Reshaping a minibinder for a Bacteroidota stress responsive protein

Our starting design is a helical minibinder of 79 residues, set against a stress responsive protein from Bacteroidota. Every structure and binding effect here comes from computation, not measurement.

Target: MIKHIVMMRLVELDIREKESQRRLIKEKLEALQGVVPSLISMEVGLNTSDRDVAFDLVLVSTFKDEAGLEAYRLHPEHVLVLNFLRSLVKETAVTDYYLD

Starting binder: SLSEKYFEKILEILKEYADNGIISNPARTLRIIEKMSDDEFKELFSGFIKFVGSDDAKLVKKLKIEALKELLSDGKYSQ

Predicted starting complex, target first:
């Protein structure tokens, strides 16, 4: 099992727009569950920390193996979500790790 | 031919993916797909097969492998 974790920091937005876009991003990413065959689980968390180091949101996803993760990356529905994110996300941080 | 049309479409998609960072390491992608059985590819890449406009998983797997090899032969994408 592989955990794929991505933290995202959004471009500069006013407070209401930022909240609206974070919820839309959550909806689009979590909708991939059941559409992308290799995606075992997808959860998007919205940041509640007021620290400067905090990112705005995080996805936490699970795959069976490297083949499943690669199939997810290349899935047309996932690519559509990436294209949506392109104008909204200024920074990403990624950690992938194996579960025992 | 129909096979040539699918190959050119797949190659165009893979070039776009490489250019946009969706495929960061085509050699790794090729290695992963080459290890898949035909049934595993059909299951995991069913969305891609449909997106290309085919219902022939075995053909699409073969053509995707050939297209990745073609991409790697291009100096722009070889790493």
């Amino acid at each position: 099992m592989i955990k794929h974790i991505v933290m995202m920091r959004l471009v500069e937005l006013d407070i209401r727009e930022k909240e609206s876009q974070r919820r839309l991003i959550k909806e689009k990413l979590e909708a991939l569950q059941g559409v992308v065959p290799s995606l075992i689980s997808m959860e998007v968390g919205l940041n509640t920390s007021d620290r400067d180091v905090a990112f705005d949101l995080v996805l936490v996803s699970t795959f069976k193996d490297e083949a499943g993760l690669e199939a997810y990356r290349l899935h047309p529905e996932h690519v559509l979500v990436l294209n949506f994110l392109r104008s909204l996300v200024k920074e990403t941080a990624v950690t992938d790790y194996y579960l025992d | 031919s129909l096979s040539e049309k699918y190959f050119e479409k797949i190659l165009e998609i893979l070039k776009e993916y490489a250019d946009n960072g969706i495929i960061s390491n085509p050699a790794r992608t090729l290695r992963i797909i080459e290890k898949m059985s035909d049934d595993e590819f059909k299951e995991l890449f069913s969305g891609f097969i449909k997106f290309v406009g085919s219902d022939d998983a075995k053909l699409v797997k073969k053509l995707k492998i050939e297209a990745l090899k073609e991409l790697l032969s291009d100096g722009k994408y070889s790493q």

The binder lies along a mostly helical stretch of the target. Y17, on its first helix, and the loop residues I22 and I23 cover the target's L74 and V79. Its second helix brings T29 and I32 against the target's E70, and its third spans the target's S38, A71 and P76. Each round applies one or two swaps to the working design, the best so far.

Round one pairs L44W with S46E on the binder's third helix. L44 rests against the target's S38 and A67, while S46 only grazes its P37. With both installed, the binder is predicted to prove far inferior. No reliable pose emerges, so neither swap can be singled out.

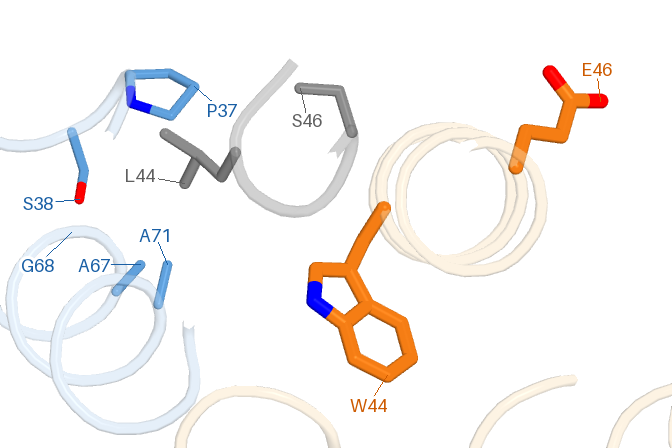
L44W and S46E overlaid on the earlier pose near target P37, S38 and A67, with old side chains gray, new ones orange and target residues blue. Throughout, dashed lines are the polar contacts of just the one model drawn; only those that persist from model to model count as bonds in the text.

Round two combines R28K with S46E. R28, on the binder's second helix, sits near the target's similarly charged R73. With these introduced, predicted affinity falls sharply. The placement is again uncertain. Lysine keeps the positive charge, but the pairing hides whatever effect it has of its own.

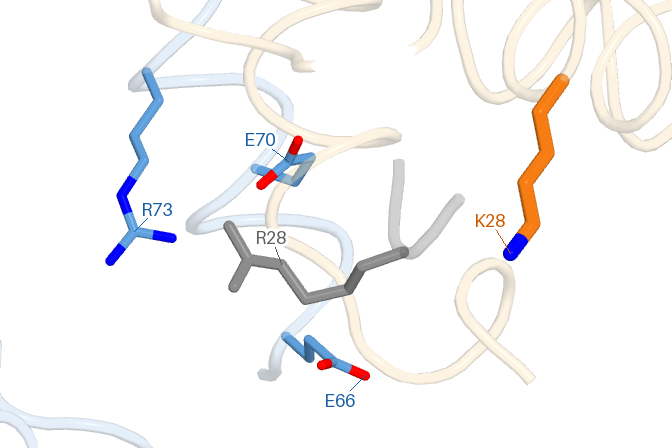
R28K overlaid on the earlier pose, near target E66, E70 and R73.

Round three makes S46E alone, replacing the small serine beside the target's P37. Following this swap, modelled binding is greatly reduced, with no dependable pose. Glutamate here is enough to upset the starting design, so it could account for both earlier losses, though no contacts are available to say why.

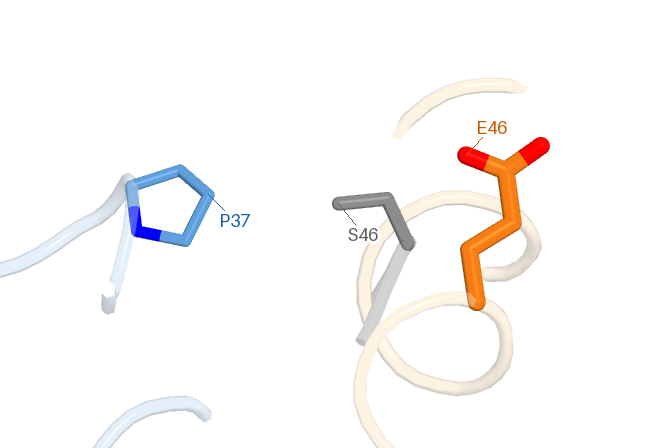
S46E beside target P37.

Round four is F51L, at a third-helix position that leans on the target's P76. When you put it into the binder, predicted affinity rises. Leucine keeps the same contact, and perhaps its smaller, more flexible side chain lets the helix settle more comfortably. F51L joins the working design, in which binder R28 forms a salt bridge with target E70, binder R31 forms one with target E66, and binder L44 also reaches target A71.

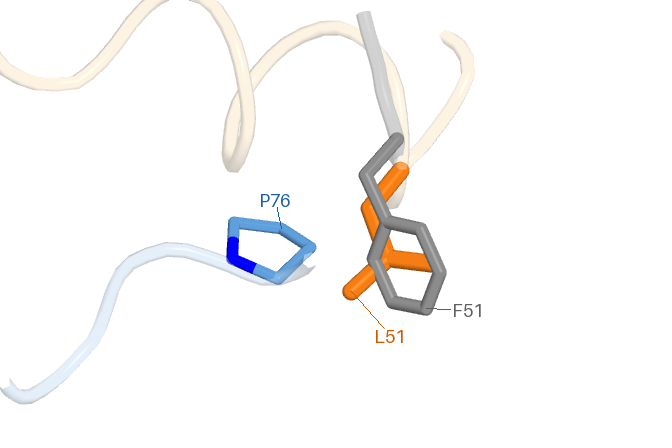
F51L beside target P76.

Round five brings I22V and L71M. The binder's I22 touches the target's V79, while its L71, on the fourth helix, has no lasting target contact. With both installed, the binder is expected to prove about equivalent. V22 meets the target's L74 as well as V79, and M71 stays off the interface. Both swaps preserve hydrophobic character, which may be why little changes. Neither is kept.

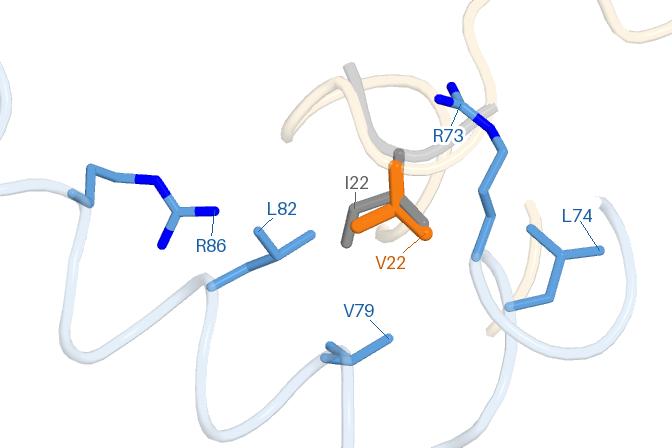
I22V among target L74, V79 and L82.

Round six tries I22W with L51F, changing the binder's contacts with target V79 and P76 respectively. With these introduced, computed affinity drops steeply. W22 extends to the target's L82 and N83, and F51 still meets P76, but binder L44 loses target A71. Undoing the helpful leucine probably costs something, and the bulky tryptophan may add to it.

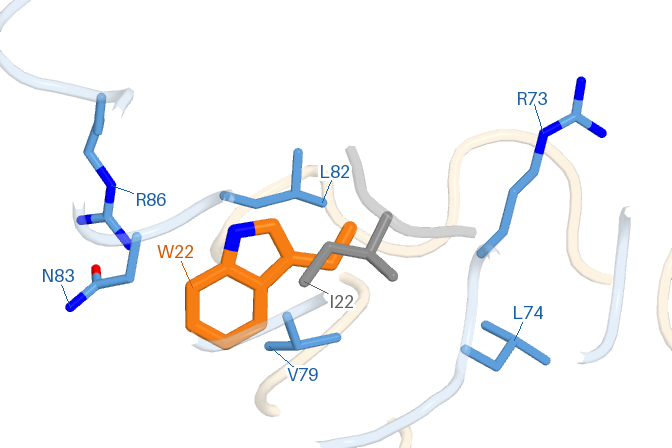
I22W near target V79, L82 and N83.

Round seven makes L44W alone, where the leucine lies against the target's S38, A67 and A71. Following the swap, predicted binding is essentially unaltered. Tryptophan keeps S38 and A71 and trades A67 for P37, while binder R31 loses its salt bridge to target E66. The gains and losses may roughly cancel, and leucine stays.

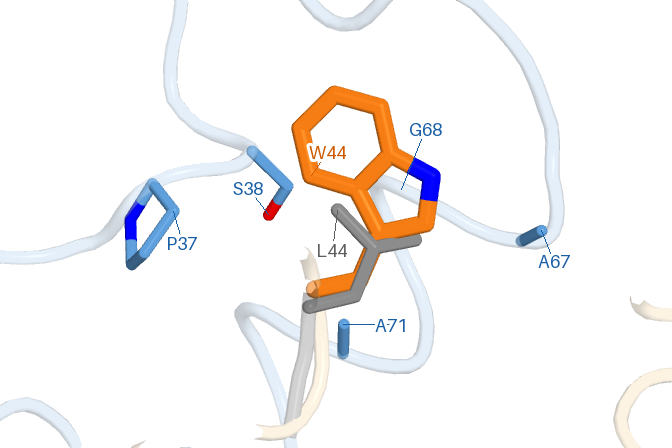
L44W among target P37, S38, A67 and A71.

Round eight applies R28Y and T29V. Both binder positions face the target's E70, with R28 making a salt bridge and T29 nestling against it and forming a hydrogen bond. When you put these in, predicted affinity falls a long way, and no convincing pose remains. Tyrosine lacks the charge and valine lacks the hydroxyl, so the glutamate plausibly loses its polar partners. How much each swap contributes is unknown.

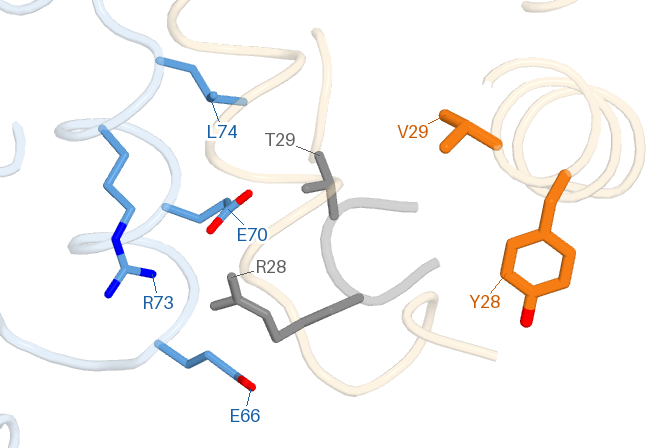
R28Y and T29V overlaid on the earlier pose, near target E70 and R73.

Round nine pairs I22Y, at the contact with target V79, with T29H, at the hydrogen bond to target E70. With both installed, the binder is predicted to prove much inferior. Yet Y22 keeps V79, reaches L82 and hydrogen bonds to the target's N83 and R86, while H29 keeps its bond to E70 and adds target L74. Binder R31 loses its salt bridge, but that also happened harmlessly in round seven. The contacts do not explain this result.

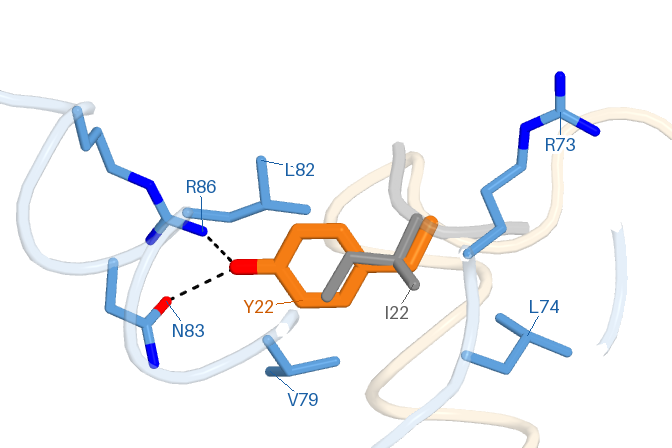
I22Y near target V79, L82, N83 and R86.

Round ten is R31H, replacing the second-helix arginine that pairs with the target's E66. With it introduced, modelled affinity holds about steady. Histidine makes no consistent target contact, so the salt bridge appears dispensable, as exposed ones often are when water competes for both charges. The working design keeps R31.

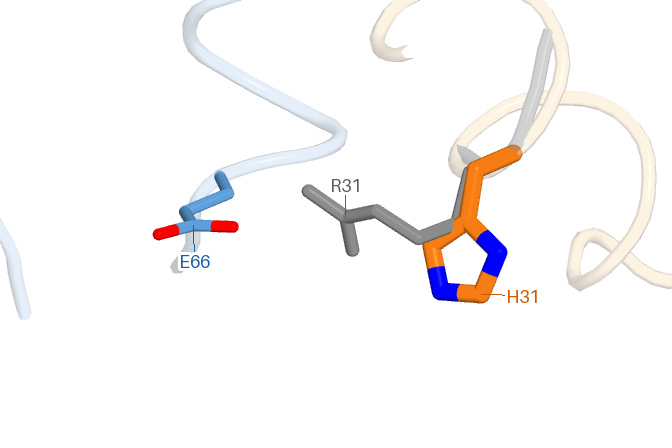
R31H near target E66.

Round eleven changes the same partner of target E66 with R31P. Following this swap, predicted binding is heavily reduced. Proline makes no lasting target contact, and binder I23 comes away from target L74. Since histidine gave up the salt bridge without apparent cost, the likelier cause is the backbone: proline lacks the amide hydrogen a helix needs and may distort this one.

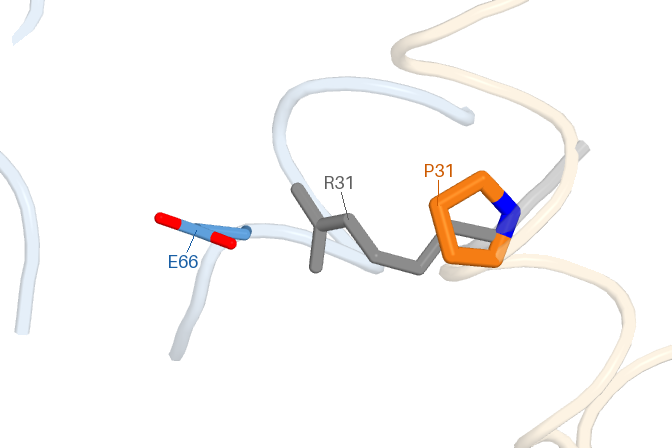
R31P near target E66.

Round twelve combines I23L and S46E. The binder's I23 sits against the target's L74, and S46 just brushes its P37. When you put both in, predicted affinity rises. L23 keeps L74, while E46 settles against P37 and hydrogen bonds to the target's H75. Binder Y17 and F45 no longer lie against L74.

The new hydrogen bond is an appealing explanation, but S46E alone hurt the starting design badly. Leucine at 23, at 51 or at both may let the glutamate find its partner, and the gain belongs to the pair of swaps. Both enter the working design alongside F51L.

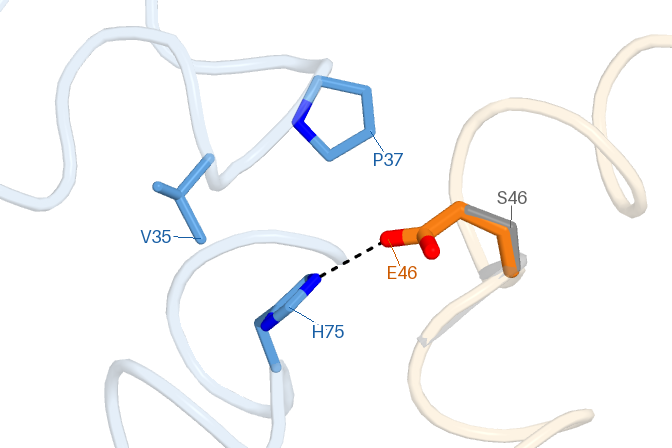
S46E near target V35, P37 and H75.

Round thirteen tries R28K with L44W. Binder R28 bridges to target E70 close to R73, and L44 now touches target S38 and A67. With both installed, the binder is expected to prove far inferior, and its position cannot be trusted. Lysine's shorter reach or tryptophan's bulk could be responsible.

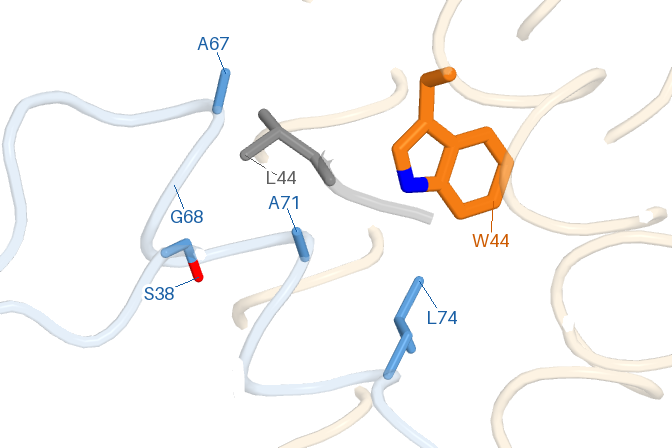
L44W overlaid on the earlier pose, near target S38, A67 and A71.

Round fourteen takes L44W by itself, again replacing the contact with target S38 and A67. With it introduced, predicted affinity falls sharply. W44 merely skims the target's L74, binder I32 loses target E66, and binder E40 moves away from target D65, all suggesting a shifted binder. The same swap was neutral in round seven, so the arrangement with L23 and E46 seems to leave less room for it. It could also explain the previous round without any harm from R28K.

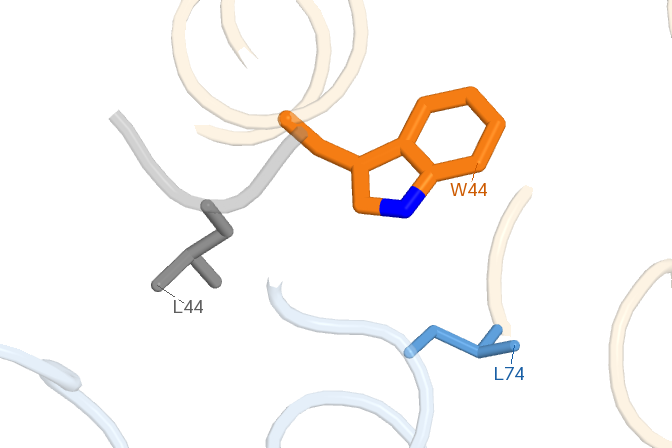
L44W near target L74, with the old binder overlaid on the new pose.

Round fifteen is L30A, at a second-helix position with no regular target contact. Following the swap, computed binding is greatly reduced, and no credible pose is found. The leucine may support the binder's own core, where alanine would leave a cavity and loosen the helix that faces target E70.

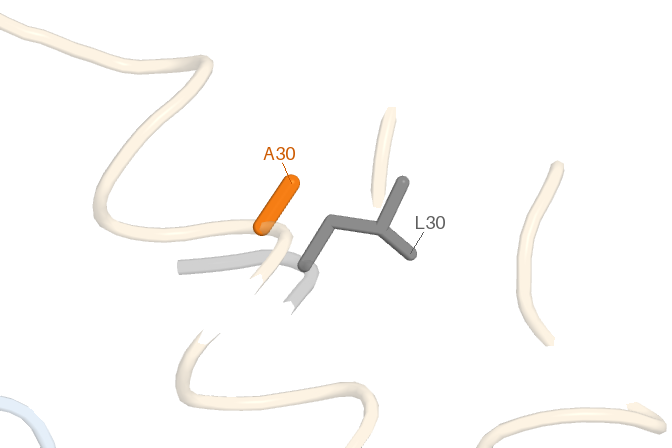
L30A, with no target residue close enough to draw.

Round sixteen pairs A18V with L23I. The binder's A18, on the first helix, has no sustained target contact, and L23 rests on target L74. When you put these in, predicted affinity plunges and the pose becomes unreliable. Valine may crowd the fold, or E46 may depend on leucine at 23. The pair cannot separate these possibilities.

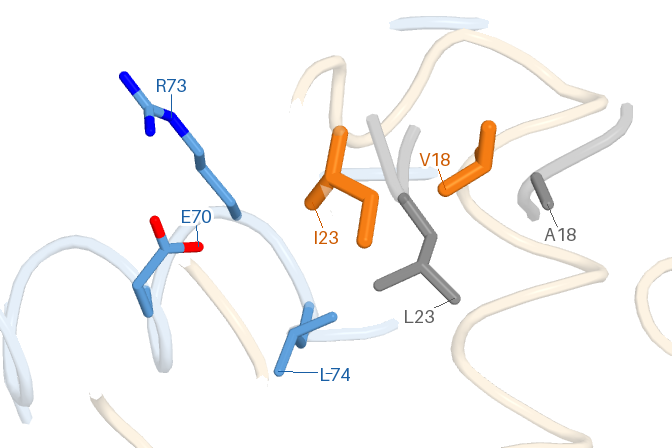
L23I and A18V near target E70, R73 and L74.

Round seventeen makes L14I, at another first-helix position without a steady target contact. With it installed, the binder is predicted to prove far inferior, again lacking a reliable pose. Isoleucine matches leucine in size but branches closer to the backbone, which may disturb the helix or its internal packing.

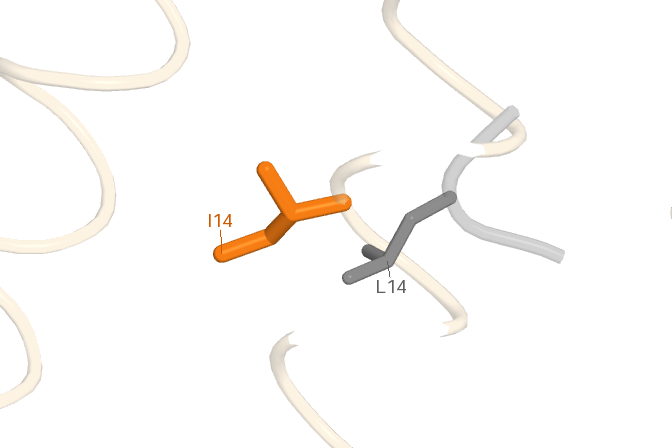
L14I, with no target residue near enough to show.

The best design overall is the one from round twelve, carrying I23L, S46E and F51L. It is predicted to bind far better than the start, with a confidently modelled interface.

Final binder: SLSEKYFEKILEILKEYADNGILSNPARTLRIIEKMSDDEFKELFEGFIKLVGSDDAKLVKKLKIEALKELLSDGKYSQ

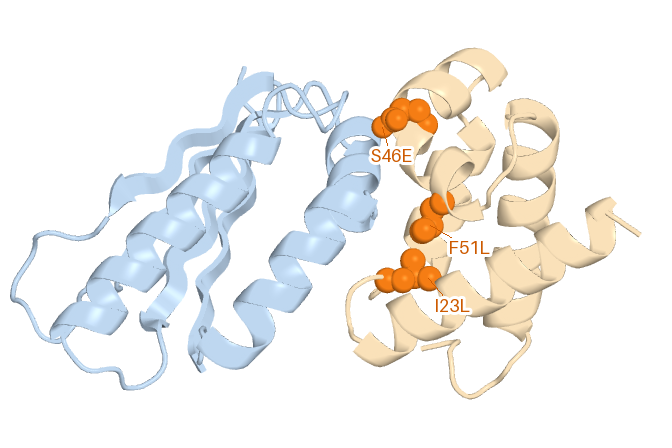
The final complex, with the target pale blue, the binder pale orange and the changed side chains as orange spheres.

For this target, the predictions favor moderately sized hydrophobic side chains across the site: binder L51 on target P76, L23 on L74, I22 on V79, and L44 on S38 and A67. The binder's Y17, I32, M36 and F45 complete that surface, though none was varied. Around the target's E70, they favor keeping the binder's positively charged R28 and hydrogen-bonding T29, although neither was changed alone. Glutamate at binder position 46 suits the target's P37 and H75 in the design that also has L23 and L51. The salt bridge from binder R31 to target E66 looks optional.

The predictions argue against proline in the binder's second helix, tryptophan at 44 in the final design, and even modest changes to L14 or L30, which probably support the fold. Large aromatics at 22 also look unpromising, though they were tried only alongside other swaps. Extra contacts do not guarantee better predicted binding, and a swap's effect can change with the design around it.